Designing an antibody against a Ner DNA-binding domain

A tryptophan sat in a loop of the binding site, which also offered helical leucines, lysines and glutamates. The target was a Ner winged helix-turn-helix DNA-binding domain-containing protein from Gammaproteobacteria, and the binder was an antibody Fv.

Target sequence: MSKTIKTHSSEPQDWHRQDVLAAVRKKGSNLAELGRQHGYTNSKTVYNVFNVNYPKMQKIIADYLGLAPEEIWPSRYPARIAA

Starting design: VH: QVQLQESGPGLVKPSETLSLTCTVSGGFLFLPRLSWGWIRQPPGKGLEWIGSISSSGNTYYNPSLKSRVTISVDTSKNQFSLKMNSMTAADTAVYYCARGQIYKYKGSDSDYHLHFAYWGQGTLVTVSS VL: QSALTQPPSVSGAPGQRVAISCTGSSANIGAGNAVHWYQQLPRTAPKLLIYGNSYRRSGVPDRFSGSQSGTSASLVITGLQPEDEADYFCQSYDRSLGRHVFGTGTKVTVL

The predicted pose of the binder on its target:
């Protein structure tokens, strides 16, 4: 048996990447431009937020959207308590 | 940094309509998975959910209040509002607006899991002649 | 009868552990609906502590924990501090009533 955290009905899921991209566009930007404004000239570096835990980029995107990073990527900010 | 602020009258006469507005700053009503709610608390008592409106425009109301409650959104002003008809002394309470999240929990994506992470400071509404 | 019942009060000395139960039914917690917990300091708005039964909101001290079993849930505060003196409310959705319900509330007193 696995070391079970409370994962069933209580585990929130991350936003789909297309929802993140659409939200940034709907606010009037795009992810590459948002990255450039924060010193990230290589857009591949910025898009890596969808593949790996990237707290700095997560905060940049979340701040732009008026959200906390854990509201977009709850799986990456676990303050879970072993049951 | 999202902030919510209630505005509206602090005093309403019996049988009249309460009209409250929540102004949202630092955030946007159109973002997915968000829900915008009204919760009230009579002085010294517990919390009662009045209703909420999702970012897709769906409204959900407490069935005991549904017949006299309307929640609406004005995206151009980044505001959402509460109207409650036929006010009585029993409706005297602090009224809070709040921003909630609808999370998918193991395949469930209904607002059954709605929680409210951001609240306005609250506004006391007294119903008195 | 409230759909989510909590003890009216619990107390503990600084450093002690207190637990707050939230007793529901098959229509709410027992239906798999998540439980959320709020702290309310005097004359302030509620503050979300725990969501989704056991997820601690960012910025909430790790001495706060939540759990759910069957039709009930529990909020536990370890290492009780004077600033934890407040009212605490659970929340879940009740499918029979068709509404979100807050618990009856628990006053935590720090001795």
């Amino acid at each position: 048996m696995s070391k079970t955290i409370k994962t069933h009905s209580s585990e929130p899921q991350d936003w789909h990447r297309q929802d993140v991209l659409a939200a940034v566009r709907k606010k009037g930007s795009n992810l590459a431009e948002l990255g450039r404004q924060h010193g990230y000239t290589n857009s591949k570096t910025v898009y890596n937020v969808f593949n790996v835990n990237y707290p700095k980029m997560q905060k940049i995107i979340a701040d732009y959207l008026g959200l906390a990073p854990e509201e977009i990527w709850p799986s990456r900010y676990p303050a879970r308590i072993a049951a | 940094q999202v902030q919510l602020q209630e505005s509206g009258p602090g005093l309403v006469k019996p049988s009249e309509t309460l009209s409250l507005t929540c102004t949202v700053s630092g955030g946007f009503l159109f973002l997915p998975r968000l829900s915008w709610g009204w919760i009230r608390q009579p002085p010294g008592k517990g919390l009662e959910w009045i209703g909420s409106i999702s970012s897709s425009g769906n409204t959900y109301y407490n069935p005991s209040l549904k017949s006299r409650v309307t929640i609406s959104v004005d995206t151009s002003k980044n505001q959402f509002s509460l109207k409650m008809n036929s006010m009585t002394a029993a409706d005297t309470a602090v009224y809070y607006c709040a921003r909630g999240q609808i999370y998918k929990y193991k395949g469930s994506d209904s607002d059954y899991h709605l929680h409210f992470a951001y609240w306005g400071q609250g506004t006391l509404v007294t119903v008195s002649s | 009868q409230s759909a989510l019942t909590q003890p009216p009060s619990v107390s503990g000395a600084p450093g002690q552990r207190v637990a707050i139960s939230c007793t529901g039914s098959s229509a709410n917690i027992g239906a798999g609906n998540a439980v959320h917990w709020y702290q309310q300091l005097p004359r302030t708005a509620p503050k979300l502590l725990i969501y989704g039964n056991s997820y601690r909101r960012s910025g909430v001290p790790d001495r706060f924990s939540g759990s759910q079993s069957g039709t009930s849930a529990s909020l536990v505060i370890t290492g009780l501090q004077p600033e934890d003196e407040a009212d605490y409310f659970c929340q879940s959705y009740d499918r029979s009533l068709g509404r979100h319900v807050f618990g009856t509330g628990t006053k935590v007193t720090v001795l």

All structures and binding outcomes here were computed, not measured. Numbering runs sequentially along each chain, following no antibody scheme. Each trial edited the running best, initially the starting design.

Trial 1. Heavy-chain Tyr118Phe came with light-chain Gly52Ala/Ser54Asn. The tyrosine had grazed target Ala68 and Glu71, the serine had grazed Ala79 and Ile81, and the glycine had no steady partner. With these edits, the binder was predicted to bind as before. The new alanine met target Pro12 and the asparagine met Arg80, apparently to little net effect, and the edits were dropped.

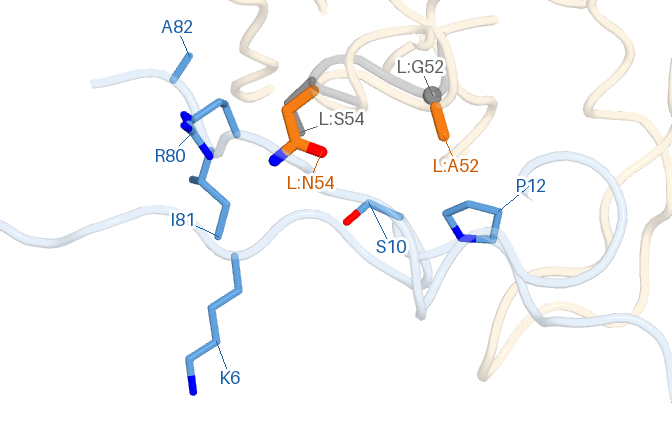
Light-chain Gly52Ala/Ser54Asn near target Pro12, Arg80 and Ile81, with old side chains gray, new ones orange and target residues blue. The close-ups each come from a single predicted structure, whose polar contacts are dashed; the text goes by what most predictions agree on, which may be fewer bonds.

Trial 2. Heavy-chain Tyr103Leu replaced a ring resting on target Pro12. The edit left predicted affinity as it was and was not kept. Leucine found no lasting contact, suggesting that the ring had contributed little at this stage.

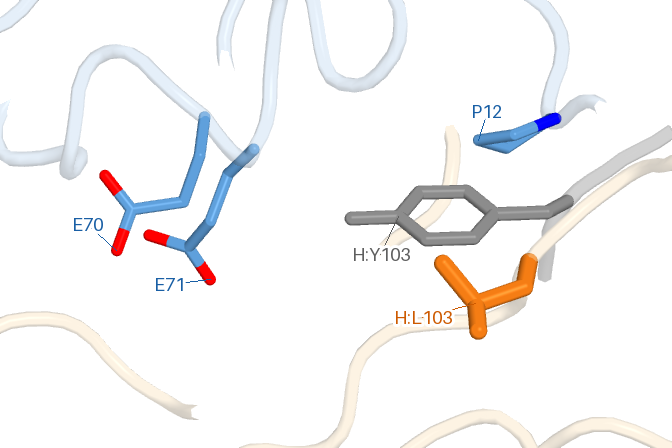
Heavy-chain Tyr103Leu near target Pro12, Glu70 and Glu71.

Trial 3. Heavy-chain Phe30Asp replaced a ring lying against target Lys26. Engineering it in made the binder a tighter predicted partner and the new running best. Aspartate formed salt bridges with target Lys26 and Lys27, and its backbone hydrogen-bonded to Lys26. The gain may have come from pairing charges, from removing a bulky ring, or both.

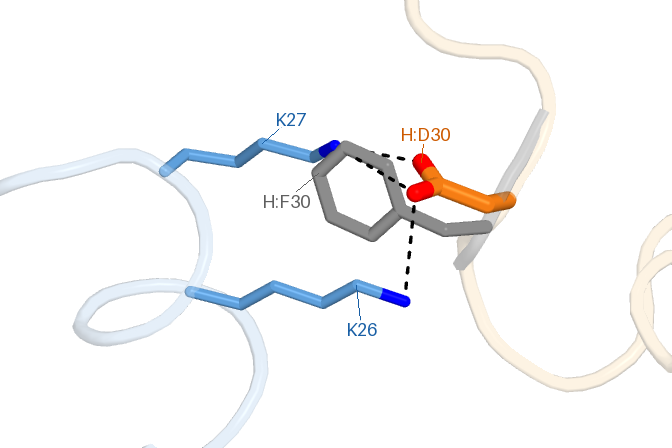
Heavy-chain Phe30Asp near target Lys26 and Lys27.

Trial 4. Heavy-chain Asp30Gly/Tyr105His came with light-chain Gly52Lys. The aspartate had paired with both target lysines, while the tyrosine leaned on target Ser10 and the glycine brushed it. The variant was a far worse predicted binder than the running best. It could not be placed reliably on the target, so no contacts explained the loss.

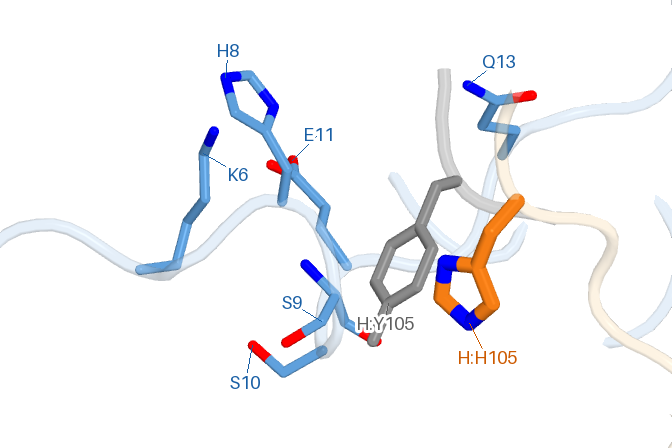
Heavy-chain Tyr105His with target Ser9, Ser10 and Glu11.

Trial 5. Heavy-chain Asp30Ile, alone, removed the charge facing target Lys26 and Lys27. This variant was modelled as an about equally effective binder, and aspartate stayed. Isoleucine held no steady contact, so the salt bridges seemed dispensable. The earlier gain may have owed more to losing phenylalanine.

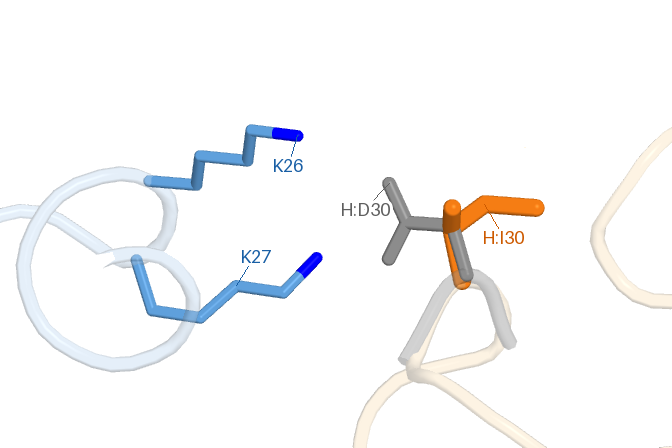
Heavy-chain Asp30Ile near target Lys26 and Lys27.

Trial 6. Heavy-chain Tyr105His came with light-chain Arg56Glu/Arg57Asn. The old residues had touched, respectively, target Ser10, Ala79 with Arg80, and, faintly, Glu70. Once edited, the binder was expected to bind much as before, and nothing was kept. Histidine met target Ser9, glutamate formed a salt bridge with Arg80, and asparagine had no partner. Gains and losses may have cancelled.

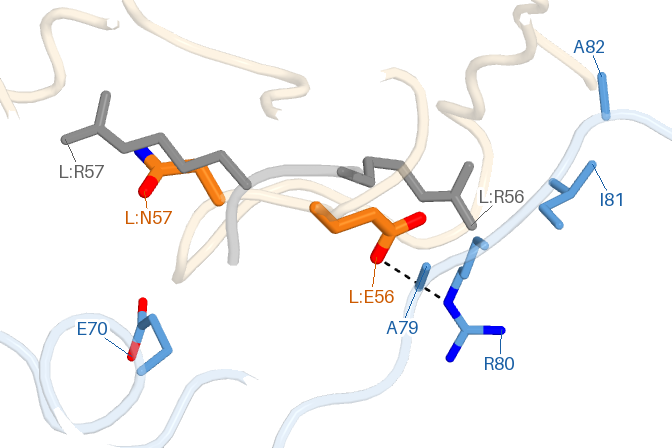
Light-chain Arg56Glu/Arg57Asn near target Glu70, Ala79 and Arg80.

Trial 7. Heavy-chain Phe28Trp/Lys104Arg/Gly107Asp altered a ring against target Lys27 and Leu65, a lysine skimming Glu11 through Gln13, and a glycine without partners. Predicted affinity stayed about level, and the edits were set aside. Tryptophan kept both of the ring's contacts, suggesting room for a larger aromatic. The other new residues made little or no contact.

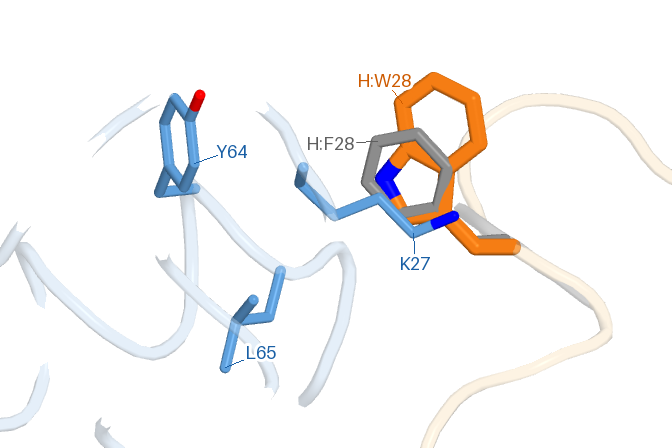
Heavy-chain Phe28Trp near target Lys27, Tyr64 and Leu65.

Trial 8. Heavy-chain Phe28Asn/Leu34Met came with light-chain Arg57Asn. The phenylalanine had covered target Lys27 and Leu65, the leucine had met Leu67, and the arginine had grazed Glu70. Together the edits made a far looser predicted partner, with no dependable bound arrangement. Disrupted hydrophobic packing was a plausible cause, though no edit was isolated.

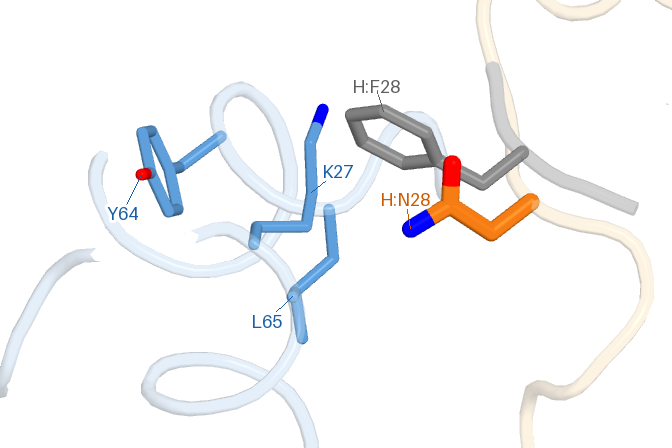
Heavy-chain Phe28Asn with target Lys27, Tyr64 and Leu65.

Trial 9. Heavy-chain Gln101Phe/His113Gln came with light-chain Ala31Leu. The glutamine had hydrogen-bonded to the backbone of target Glu71, the histidine had no steady contact, and the alanine had brushed Ile5 and Lys6. The variant was computed to be about as good as the running best, which stood. Phenylalanine lay against target Glu71 without the hydrogen bond, suggesting that bond was optional.

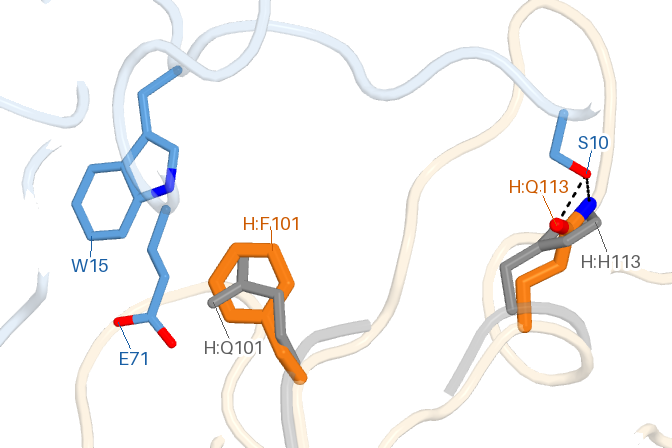
Heavy-chain Gln101Phe/His113Gln near target Ser10, Trp15 and Glu71.

Trial 10. Heavy-chain Arg99Ile replaced a side chain that formed a salt bridge with target Glu71 and a hydrogen bond to the Gly66 backbone. This variant was a far weaker predicted binder, and its placement was uncertain. Isoleucine can supply neither interaction, so this single edit marked the arginine as a likely anchor.

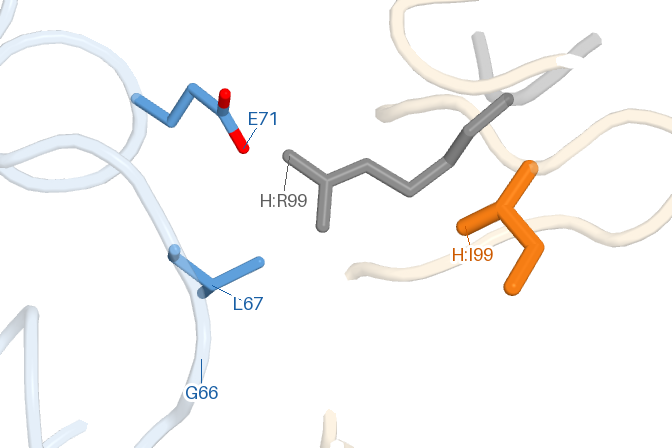
Heavy-chain Arg99Ile with target Gly66, Leu67 and Glu71.

Trial 11. Heavy-chain Arg33Gly/Arg99Gln/Gly107Leu changed that same arginine, a glycine without partners, and heavy-chain Arg33, which had lain on target Trp15 and bonded to the Gln13 and Asp14 backbones. Once edited, the binder was predicted to bind far more loosely. No trustworthy complex emerged. Losing heavy-chain Arg99 could have sufficed, leaving the other edits' effects unknown.

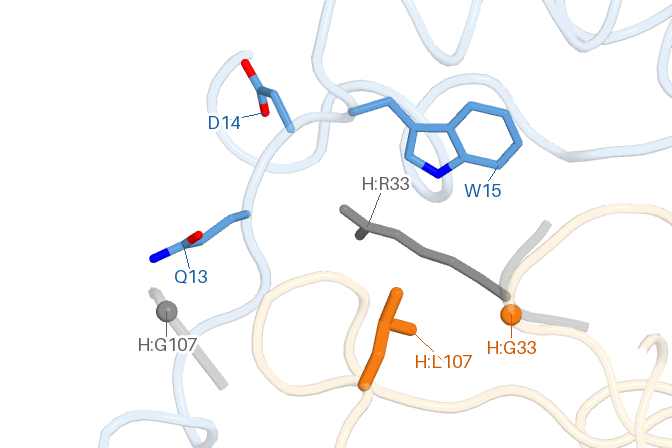
Heavy-chain Arg33Gly/Gly107Leu with target Gln13, Asp14 and Trp15.

Trial 12. Heavy-chain Pro32Ala trimmed a residue nestled against target Trp15. The edit left computed affinity about unchanged, and proline stayed. Alanine only grazed the tryptophan, so close packing from this position seemed to matter little.

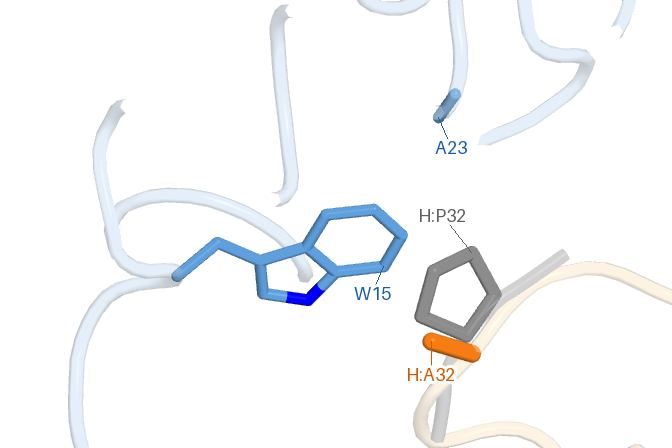
Heavy-chain Pro32Ala near target Trp15 and Ala23.

Trial 13. Heavy-chain Gly27Ser/Leu34Phe came with Tyr51Val in the light-chain framework. The leucine had rested on target Leu67, while the glycine skimmed Gly66 and the tyrosine skimmed Pro12 and Pro74. Building these in gave a looser predicted partner with no reliable placement. Phenylalanine may have crowded target Leu67, but either other edit could have contributed.

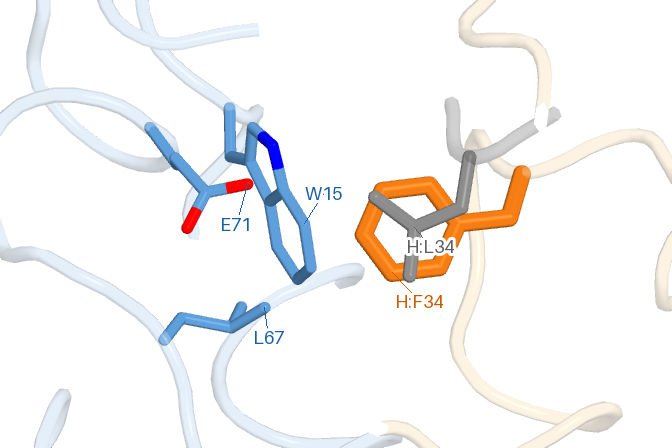
Heavy-chain Leu34Phe with target Trp15, Leu67 and Glu71.

Trial 14. Light-chain Ser54Ile/Tyr55Arg/Arg56Gly rewrote part of CDR-L2. The serine had brushed target Ala79, the tyrosine had covered Glu11 and Pro12, and the arginine had held Ala79 and Arg80. The variant was a better predicted binder than the running best and replaced it. The binder shifted on the target: isoleucine packed against Ala79 and Ile81 and bonded backbone to backbone with Arg80, which glycine merely grazed. The new arginine touched target Pro12 and hydrogen-bonded to the Tyr77 backbone. A closer fit along the target's tail may have helped, with the credit belonging to the set.

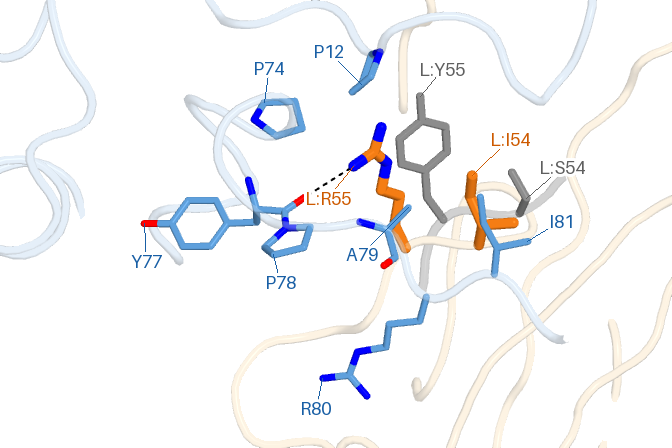
Light-chain Ser54Ile/Tyr55Arg near target Pro12, Tyr77, Ala79 and Ile81.

Trial 15. Heavy-chain Phe28Leu/Asp30Ser/Asp109Tyr changed the ring on target Lys27 and Leu65, an aspartate paired with Lys27, and another without partners. This variant was modelled as a weaker binder. Leucine met target Lys26 and Lys27 but not Leu65, serine's backbone bonded to Lys26, and tyrosine found no partner. Heavy-chain Leu31 also left target Leu67, so poorer coverage of the leucines was a likely cause.

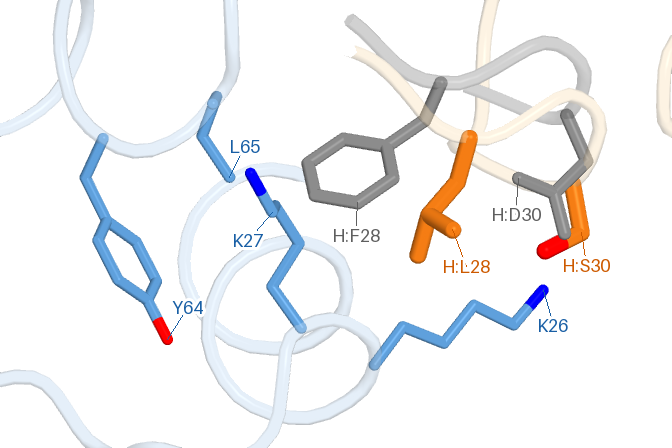
Heavy-chain Phe28Leu/Asp30Ser near target Lys26, Lys27 and Leu65.

Trial 16. Heavy-chain Arg33His/Gln101Asn came with light-chain Gly56Arg. The old arginine had engaged target Gln13, Asp14 and Trp15, the glutamine had leaned on Glu71, and the glycine had grazed Arg80. With these edits, the binder was predicted to bind more tightly, and all were carried forward. Histidine stayed on target Trp15 and hydrogen-bonded to Asp19, asparagine hydrogen-bonded to Glu71, and the restored arginine made only glancing contacts. Heavy-chain Tyr103 also gained a bond to the target's Glu71 backbone. Shorter polar side chains may have suited these acidic residues, though neither was tested alone.

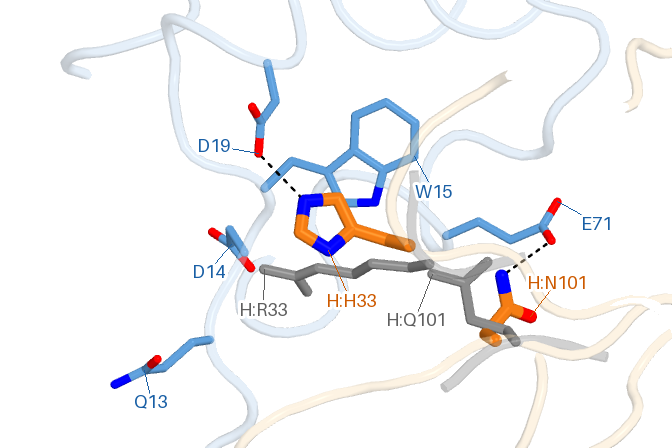
Heavy-chain Arg33His/Gln101Asn near target Trp15, Asp19 and Glu71.

Trial 17. Heavy-chain Asn101Glu replaced the amide hydrogen-bonded to target Glu71. The edit greatly weakened predicted affinity. Glutamate put its negative charge beside that of target Glu71, and heavy-chain Arg99 lost its bond to target Gly66. Repulsion was the likely reason, since neutral glutamine, phenylalanine and asparagine had all been accommodated.

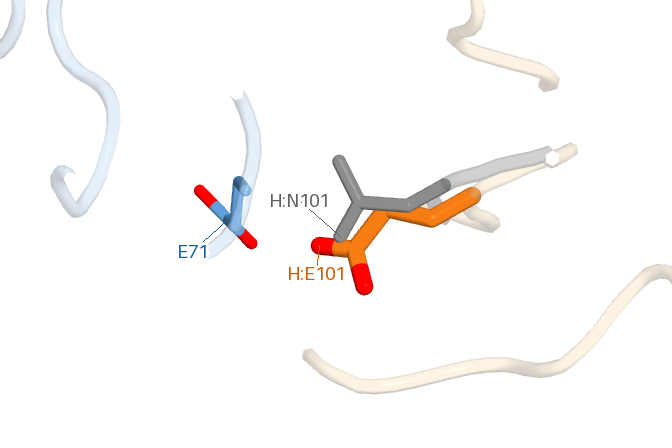
Heavy-chain Asn101Glu near target Glu71.

Trial 18. Heavy-chain Phe28Ser came with light-chain Ile54Ser/Arg55Tyr. The phenylalanine had covered target Lys27 and Leu65. By now the isoleucine lay on target Ser10, and the arginine touched Pro12 and bonded to the Ser10 and Pro74 backbones. The edits made the binder a looser predicted partner. The serines made little or no contact, and tyrosine rested on target Glu11 and Pro12 without those bonds. Lost packing, lost hydrogen bonds or both could have been responsible.

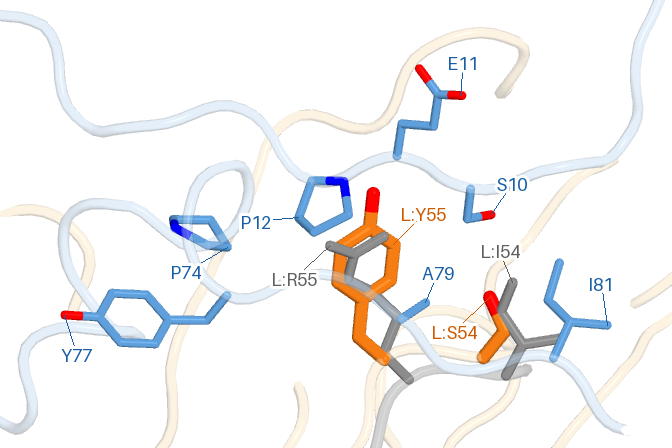
Light-chain Ile54Ser/Arg55Tyr near target Ser10, Glu11, Pro12 and Pro74.

The overall best came from trial 16, differing from the start by heavy-chain Phe30Asp/Arg33His/Gln101Asn and light-chain Ser54Ile/Tyr55Arg. It was predicted to bind far better than the starting design, with a confidently modelled interface.

Final design: VH: QVQLQESGPGLVKPSETLSLTCTVSGGFLDLPHLSWGWIRQPPGKGLEWIGSISSSGNTYYNPSLKSRVTISVDTSKNQFSLKMNSMTAADTAVYYCARGNIYKYKGSDSDYHLHFAYWGQGTLVTVSS VL: QSALTQPPSVSGAPGQRVAISCTGSSANIGAGNAVHWYQQLPRTAPKLLIYGNIRRRSGVPDRFSGSQSGTSASLVITGLQPEDEADYFCQSYDRSLGRHVFGTGTKVTVL

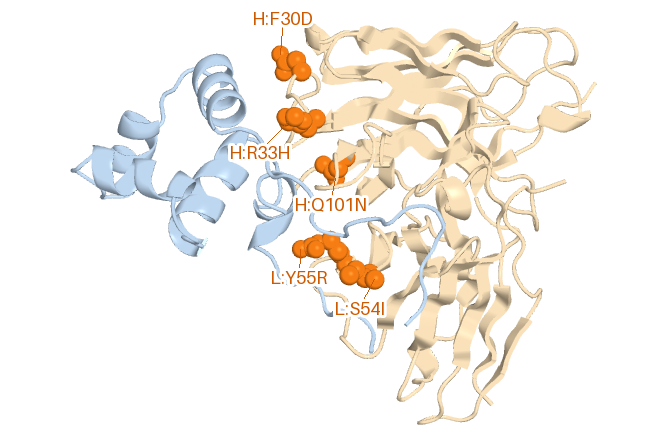
The final complex, with the target pale blue, the binder pale orange and side chains that differ from the start as orange spheres.

The predictions most clearly favored arginine at heavy-chain 99, engaging target Gly66 and Glu71, with a neutral residue such as asparagine at heavy-chain 101. Combined edits suggested an aromatic at heavy-chain 28 and leucine at heavy-chain 34, covering target Leu65 and Leu67 alongside heavy-chain Leu31. Heavy-chain His33 against target Trp15 and Asp19 was favored only as part of a set, as were light-chain Ile54 and Arg55 near target Ser10 and Pro12. At heavy-chain 30, aspartate was preferred to phenylalanine, though isoleucine served about as well. The predictions argued against shrinking heavy-chain Phe28 and, most firmly, against removing heavy-chain Arg99 or placing a negative charge beside target Glu71.